# Side-chain changes in a minibinder against a Pontibacter DUF4168 protein

A glutamine on one helix of the target, a DUF4168 domain-containing protein from Pontibacter, forms hydrogen bonds with the main chain of a 74-residue minibinder. Around it lies a helical surface of mixed nonpolar and polar side chains. All structures and binding outcomes described here are computed predictions, and none is measured in an experiment.

Target sequence: MVLFKKGTIAAAFVATSLCFGQAAFAQQTAAPQEQQTSQTYSDEELRSFLDANTKATEIQKESRTALVSAIEEQDLSVDRFNELAKAHRQKKLEEVAENPEEIAAFSTAAQAIVQLQPEVKEKVEQAIEEEGLTMEEYNNILKAYKEDPAVQAQIRKVMAAE

Starting binder: MDIEYLKRLVRDVKSGDPGIRRKALEGQLRYLDEFSKYIMWDWVFDLLKSGSYQKLHIKMLLDAGLISESEANN

Computed backbone of the complex, before any changes:
């Protein structure tokens, strides 16, 4: 079965399986729960994943630059912004901020960041889809890479062949 | 939220009138409280740290021999 044509993650054929009479082990062990595939990915699918991951990483680099710019435009260092953000999450922003102007600066930077989040998400999703993957497929391969030495080895081979 | 309202709050924090400054601050804090539940703070903090937003991608490149350890640490 060829499932590496763009848009389908192997997990899909995982979910339902196998004729009982053909591979007794796999058929006998099929649980009623959703079956996530542990099967290897095709080299083509992993190449699409690697290309998508490269694009997503570049977008996140640009996003960091945008976040830092939004913060520094308010005359805050990144470290000070982080300190104020932690204080805000602890309901101590007014105690930690030096004056009302700093609270306004923090709030303005935080609002710019809220506006950037959906833009970054959309750019990442678009970059991944341009390589023929859904976000679900991309995330499944990413998870498999973290957890499965066979997938790690295959990705390494695909990357080296380039 | 209305961008023109937000601009007005930011301007008014710098007003010479203490009453206007206090009202603007109160408005900013309320607005921030409304939006802070939508901020992905872990993502923000990780992204602001050099390398954290790329940690897994950098590991993949290093493991494949496509970058050096020196390059991976930048």
């Amino acid at each position: 079965m060829v499932l590496f044509k763009k848009g389908t993650i192997a997990a899909a054929f995982v979910a339902t399986s196998l004729c009982f009479g053909q591979a007794a082990f796999a058929q006998q062990t099929a649980a009623p729960q959703e079956q996530q595939t542990s099967q290897t990915y095709s080299d083509e699918e992993l190449r699409s994943f690697l290309d998508a991951n490269t694009k997503a990483t570049e977008i996140q680099k640009e996003s960091r630059t945008a976040l830092v710019s939004a913060i520094e435009e308010q005359d805050l260092s990144v470290d000070r912004f982080n300190e104020l953000a932690k204080a805000h999450r602890q309901k101590k922003l007014e105690e930690v901020a030096e004056n009302p102007e700093e609270i306004a600066a923090f709030s303005t930077a935080a609002q710019a960041i809220v506006q950037l989040q959906p833009e970054v998400k959309e750019k990442v999703e678009q970059a991944i889809e341009e390589e023929g993957l859904t976000m679900e497929e991309y995330n499944n391969i990413l998870k498999a890479y973290k957890e499965d030495p066979a997938v790690q080895a295959q990705i390494r081979k695909v990357m080296a062949a380039e | 939220m209305d961008i023109e309202y937000l601009k007005r709050l930011v301007r008014d924090v710098k007003s010479g009138d203490p009453g206007i400054r206090r009202k603007a601050l109160e408005g900013q804090l309320r607005y921030l409280d409304e939006f802070s539940k939508y901020i992905m703070w872990d993502w923000v903090f990780d992204l602001l740290k050099s390398g954290s937003y790329q940690k897994l991608h950098i590991k993949m490149l290093l493991d494949a021999g496509l970058i050096s350890e020196s390059e991976a640490n930048n």

The variants form a ranked series. Each step makes one change to the template, meaning the best design so far, and is judged against it.

## Step 1: L48S

For the L48S variant, predicted affinity falls sharply relative to the template. On binder helix 3, L48 rests against target L67, I71, V78 and F81, and its backbone hydrogen-bonds to target R64. The serine variant cannot be placed reliably, so its contacts are unknown, but a small polar group probably leaves this hydrophobic pocket unfilled. Leucine stays.

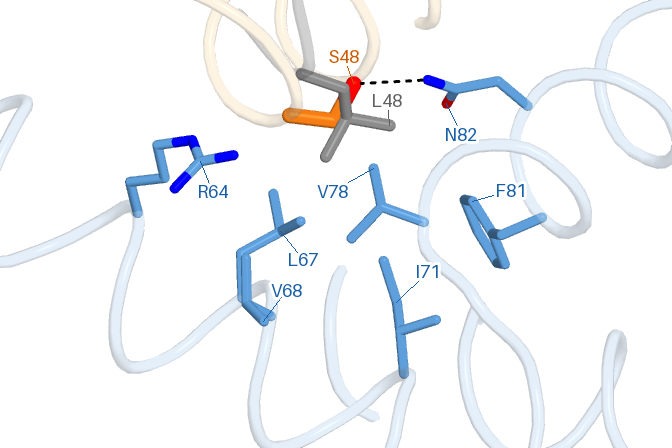
L48S, with the old side chain in gray, the new one in orange and target residues, including L67, I71, V78 and F81, in blue. Here and below, any dashes link polar atoms that lie close in one sampled model; only those that persist from model to model count as bonds in the text.

## Step 2: F35Y

The F35Y change is neutral for predicted binding. F35, on binder helix 2, lies against target V114, whereas tyrosine only grazes it. Adding a hydroxyl to the ring brings no evident benefit, and the template is unchanged.

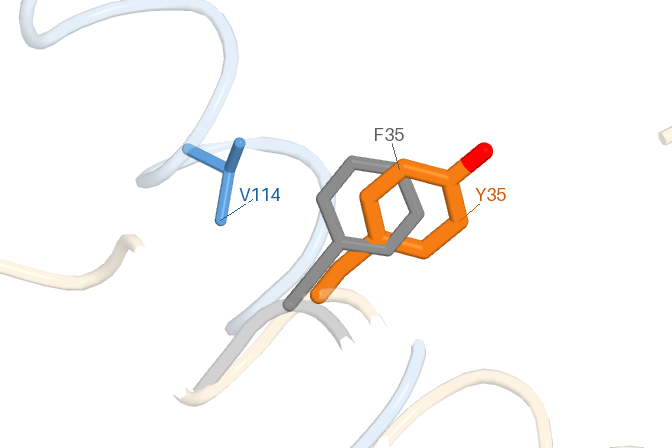
F35Y beside target V114.

## Step 3: F35I

For F35I, the computed verdict is favorable. Isoleucine trades the ring's contact with target V114 for contacts with A110 and Q111. Elsewhere, binder L6 meets target S107, binder Q28 hydrogen-bonds to the backbone of target A104, and binder D42 forms a salt bridge with target R89, although binder W43 leaves target L67.

An aliphatic side chain may fit this stretch of target helix better than a rigid ring, allowing its neighbors to settle. F35I enters the template.

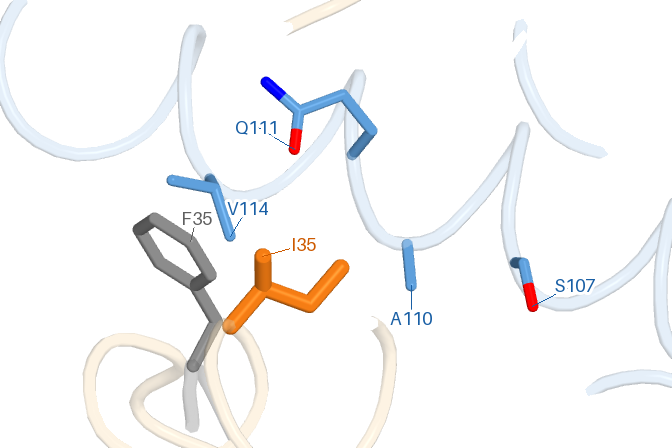
F35I with target S107, A110, Q111 and V114.

## Step 4: Y38E

With Y38E, expected affinity stays about level. At the end of binder helix 2, glutamate keeps tyrosine's backbone hydrogen bond to target Q117 and adds contact with V114. Gains elsewhere, including a hydrogen bond from binder W43 to target Q60, come with losses, including the salt bridge from binder D42 to target R89. These may cancel, and the change is not kept.

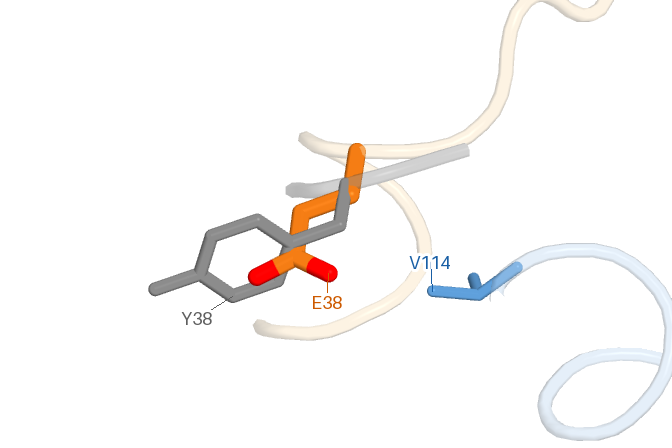
Y38E next to target V114.

## Step 5: L29K

The L29K change makes little difference to modelled binding. Leucine on binder helix 2 leans on target E94. Lysine could in principle pair with that carboxylate, but it hardly reaches it and forms no salt bridge. Binder W43 gains a hydrogen bond to target Q60 without apparent advantage. The template retains L29.

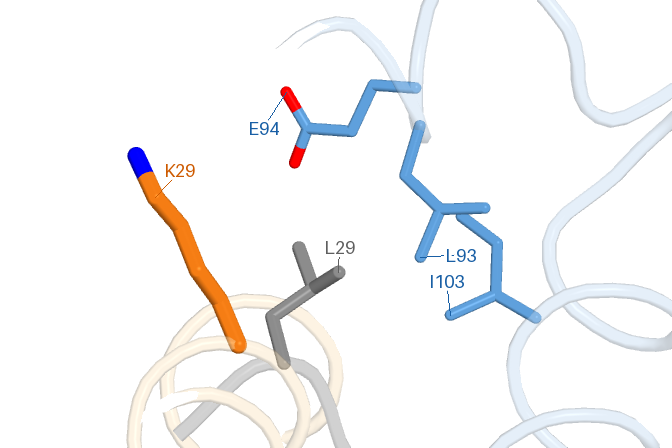
L29K with target L93, E94 and I103.

## Step 6: S50G

The prediction for S50G is favorable. Serine, in the loop between binder helices 3 and 4, contacts target R64, while glycine only brushes Q60 and R64. The gains lie just downstream: the backbones of binder S52 and Y53 hydrogen-bond to target Q60 and N53 respectively, and Y53 meets target A56. Some contacts lapse, including the backbone bond from binder L47 to target R64.

Glycine permits backbone angles that other residues disfavor, which may help seat the start of helix 4. S50G is carried forward.

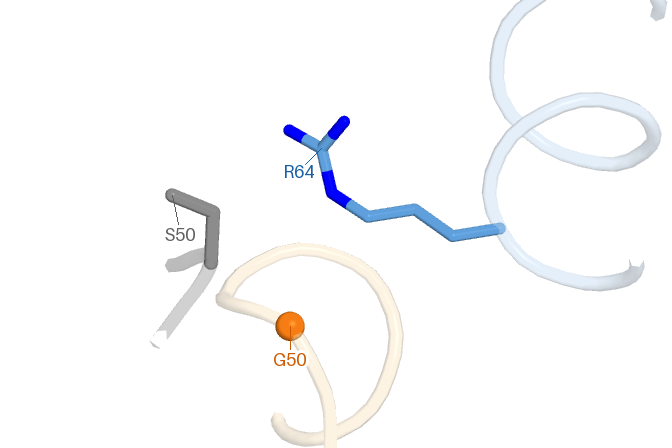
S50G near target R64.

## Step 7: Y38S

For the Y38S variant, computed affinity holds steady. Serine makes the same backbone hydrogen bond to target Q117 as tyrosine. A main-chain interaction needs no particular side chain, which probably explains why the ring is dispensable. The template stays as it is.

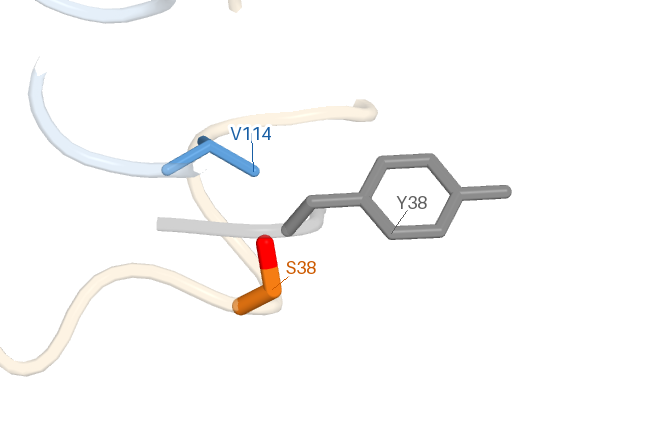
Y38S beside target V114.

## Step 8: S52N

The S52N change is predicted to be neutral. At the start of binder helix 4, asparagine preserves serine's backbone bond to target Q60 and adds a side-chain hydrogen bond to it. Binder L32 also shifts from target H88 to S107. The new bond may merely replace bonds to water, and S52 is retained.

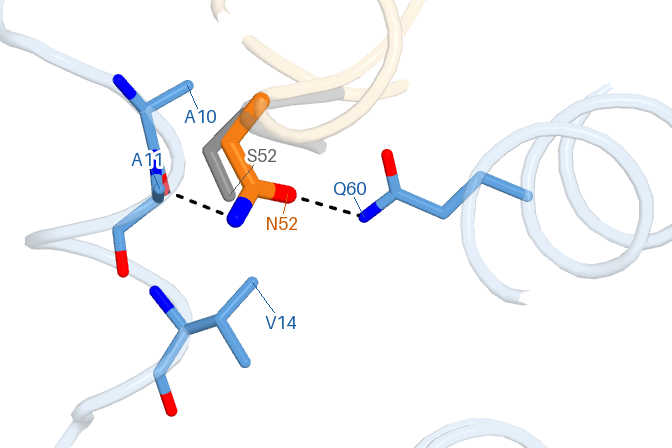
S52N with target Q60, A10, A11 and V14.

## Step 9: Q28L

For Q28L, the modelled verdict is favorable. Glutamine on binder helix 2 touches target A104 and hydrogen-bonds to its backbone. Leucine gives up that bond but covers both I103 and A104. Further along the helix, binder Y31 gains contact with target Q111, and binder I35 with target V114.

Burying this nonpolar patch appears to be worth more than the polar bond. Q28L joins F35I+S50G in the template.

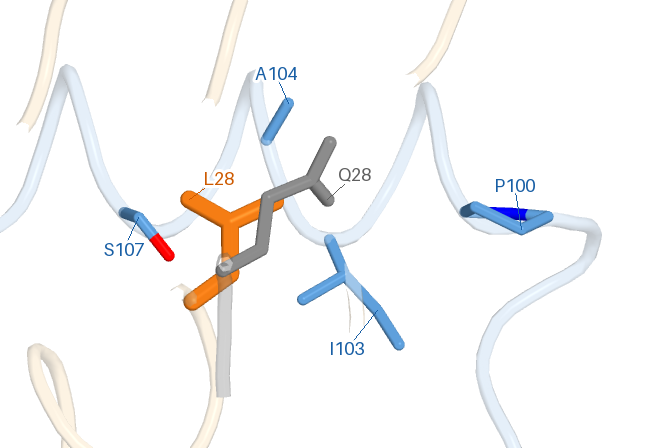
Q28L among target P100, I103, A104 and S107.

## Step 10: L25K

With L25K, predicted affinity remains about the same. Lysine on binder helix 2 keeps leucine's contacts with target P100 and I103, presumably through its methylene groups, and adds a salt bridge to E94. The cost of stripping water from the charges may offset their attraction. The change is not adopted.

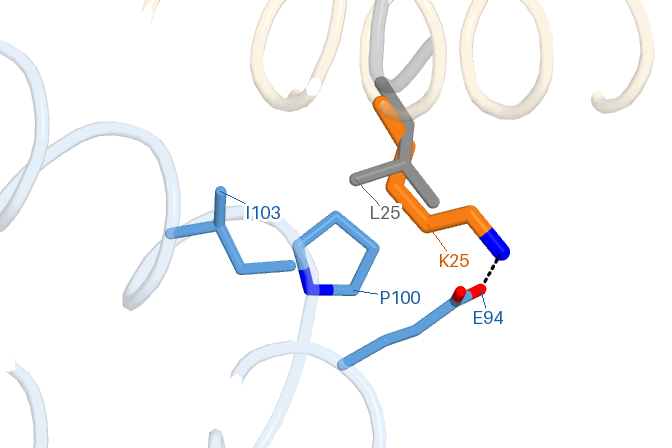
L25K with target E94, P100 and I103.

## Step 11: L48R

The L48R change severely hurts predicted binding. Where leucine engages target L67, I71, V78 and F81, arginine keeps only V78, and the backbone bond to R64 disappears. Binder S36, I39 and W41 also lose contact with target H88, I113 and F106 respectively.

Since both a small polar residue and a long charged one fare badly, the pocket seems to require a well-fitted hydrophobic side chain. L48 remains.

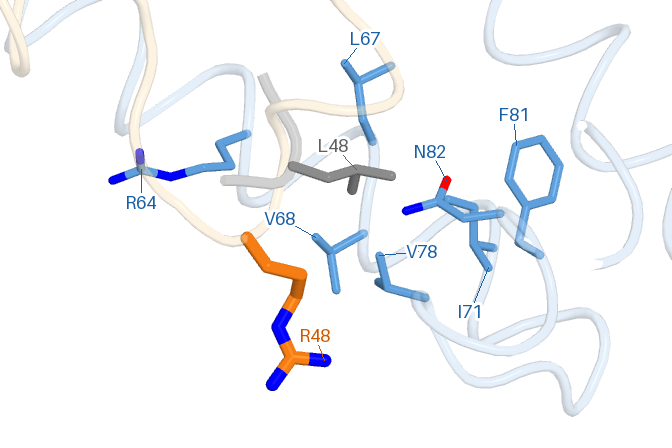
L48R with target residues including R64, L67, I71, V78 and F81.

## Step 12: M40I

The computed verdict on M40I is neutral. In the loop between binder helices 2 and 3, either residue hydrogen-bonds through its backbone to target Q117. Isoleucine also rests against that glutamine, and binder W41 reaches target H88, but these additions seem to count for little. The template keeps methionine.

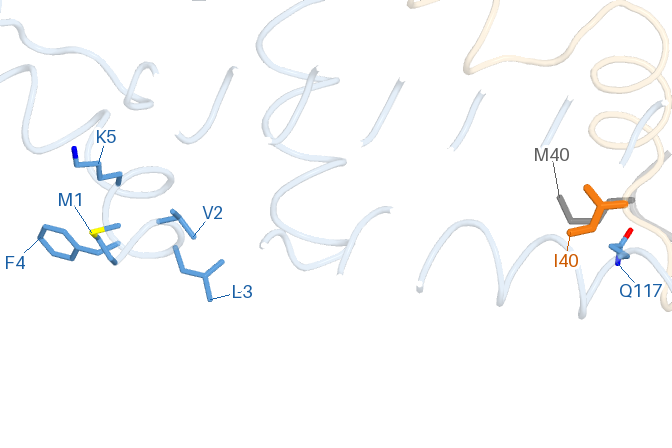
M40I with target Q117 and the target's N-terminal residues M1 to K5.

## Step 13: S52A

For the S52A variant, modelled affinity stays level. Removing the hydroxyl leaves the backbone bond to target Q60 intact. Together with S52N, this suggests that the position contributes mainly through its main chain. Serine is retained.

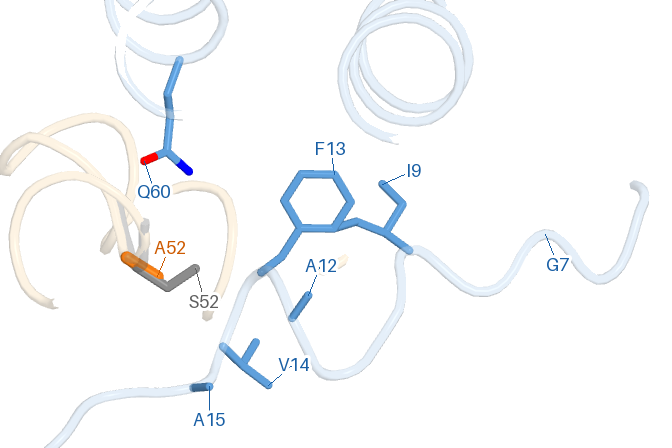
S52A with target residues including F13, V14 and Q60.

## Step 14: H57N

The H57N change has no clear effect on predicted binding. In the current template, this histidine on binder helix 4 only skims target N53, T54 and T57, and asparagine does likewise. Exchanging polar groups at so loose a contact probably alters little, and H57 stays.

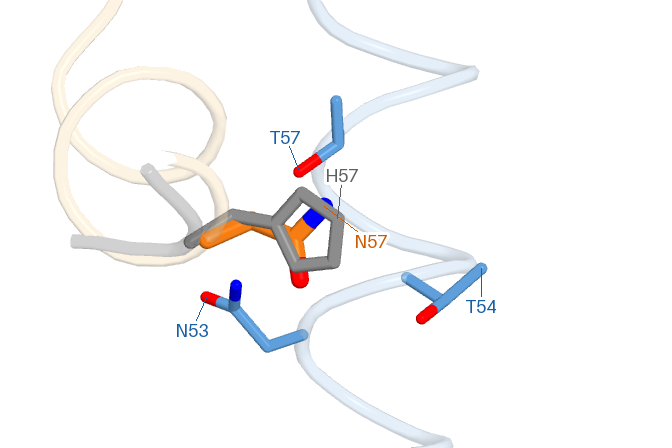
H57N opposite target N53, T54 and T57.

## Step 15: K49Q

For K49Q, the prediction is neutral. At the end of binder helix 3, both lysine and glutamine make only marginal contact with target R64. Removing a positive charge near arginine might relieve repulsion, but no benefit appears, and binder I39 loses contact with target I113. The change is set aside.

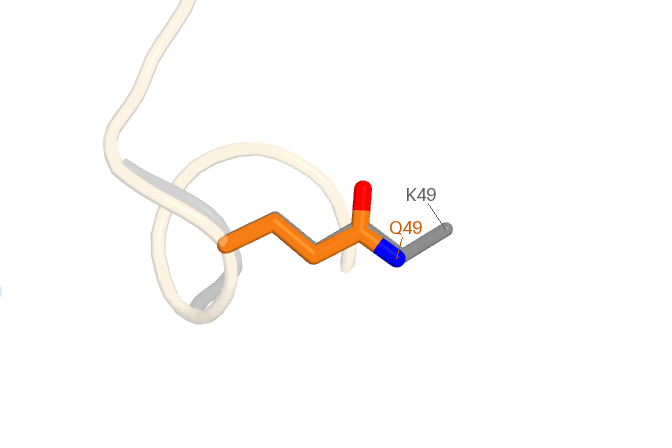
K49Q, with no target residue close enough to be drawn.

## Step 16: Y38N

With Y38N, expected affinity is essentially unchanged. The backbone bond to target Q117 persists, as it does with glutamate and serine. Aromatic, acidic and small polar side chains thus appear interchangeable at binder position 38, and the template keeps tyrosine.

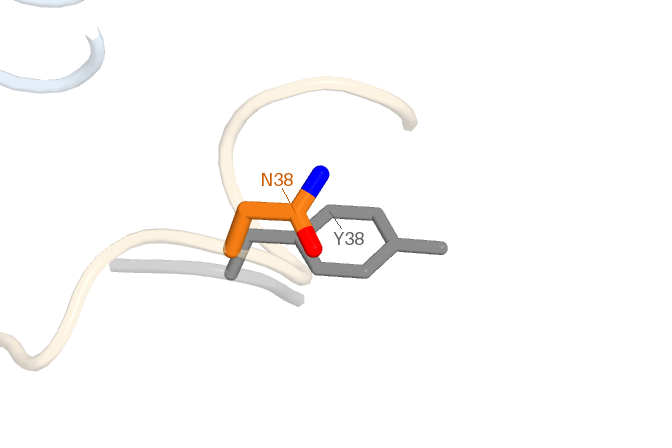
Y38N, with no target residue near enough to appear.

## Step 17: I35V

The I35V change is neutral for computed binding. Isoleucine now spans target A110, Q111 and V114, whereas the shorter valine retains only A110. Binder Y38 picks up target V114, perhaps compensating, while binder L6 and Y31 lose target S107 and Q111 respectively. A smaller aliphatic group seems sufficient, but I35 stays.

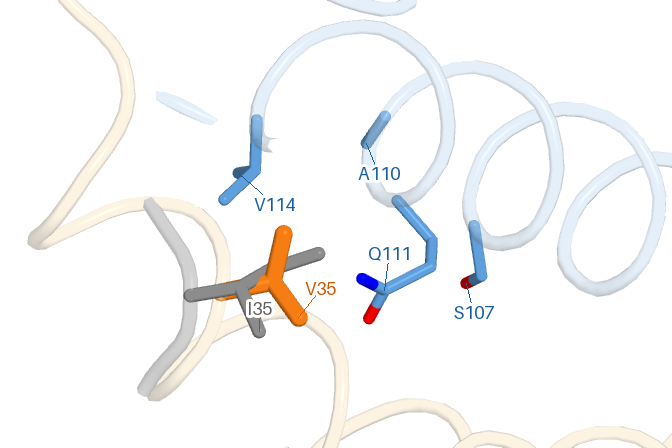
I35V with target S107, A110, Q111 and V114.

## Step 18: M60Y

The modelled verdict on M60Y is neutral. Methionine on binder helix 4 nestles among target F49, L50, N53, Y145 and M159. With tyrosine, the binder shifts position and the ring lies against target Q60 instead. Binder W43 and L47 gain hydrogen bonds to target Q60 and R64 respectively, while binder I35, I39 and W41 lose nonpolar contacts.

The contacts do not explain why so much rearrangement costs so little. The template retains M60.

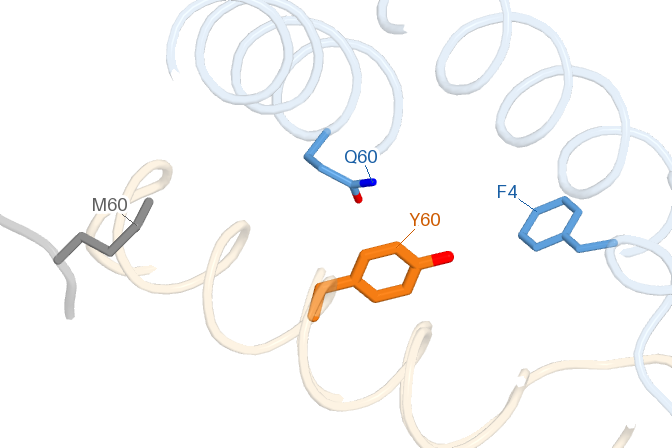
M60Y with target F4 and Q60, the old binder superimposed on the new pose.

## Step 19: I35M

For the I35M variant, predicted affinity stays level. Methionine keeps isoleucine's contacts with target A110, Q111 and V114 and extends to S107, but binder Y31 and I39 lose target Q111 and I113 respectively. Across the variants at this position, aliphatic character appears to matter more than exact length or branching. Isoleucine remains.

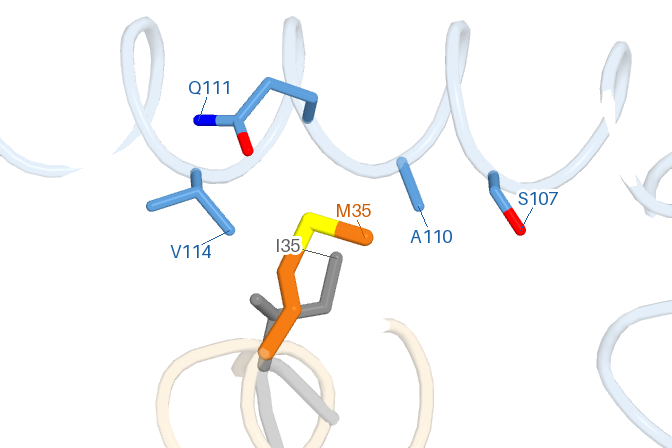
I35M alongside target S107, A110, Q111 and V114.

## F35I+S50G+Q28L

The best design of the series carries F35I+S50G+Q28L. Its predicted binding is far better than that of the starting binder, and its interface is modelled with confidence.

Final binder: MDIEYLKRLVRDVKSGDPGIRRKALEGLLRYLDEISKYIMWDWVFDLLKGGSYQKLHIKMLLDAGLISESEANN

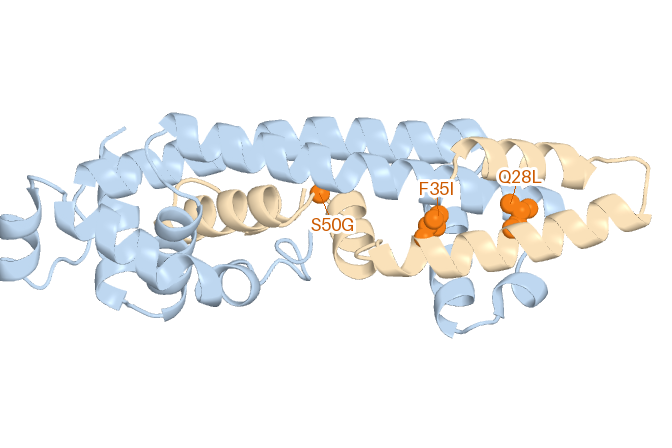
The final complex, with the target in pale blue, the binder in pale orange and the side chains that differ from the start as orange spheres.

## What the predictions favor

The clearest preference is for leucine at binder position 48, in the pocket formed by target L67, I71, V78 and F81. Nearby, binder W41, W43, V44, F45 and L47 line the interface along helix 3, and Y53 and L56 continue it along helix 4, although no step tests them. Binder M60 also lies well within the interface, but its replacement by tyrosine is tolerated in a shifted pose.

On binder helix 2, the predictions favor aliphatic side chains: leucine over glutamine at position 28, against target I103 and A104, and isoleucine, valine or methionine at position 35, against target A110. They also favor glycine over serine at position 50, in the loop leading into helix 4. Binder positions 38, 40 and 52 bond through the backbone to target Q117 or Q60 and accept every side chain tried.

The things to avoid are a small polar or charged residue at binder position 48 and an aromatic ring at position 35. Adding a salt bridge at position 25 or a side-chain hydrogen bond at position 52 brings no predicted gain, so this target appears to reward nonpolar fit and a suitable backbone path more than extra polar pairing.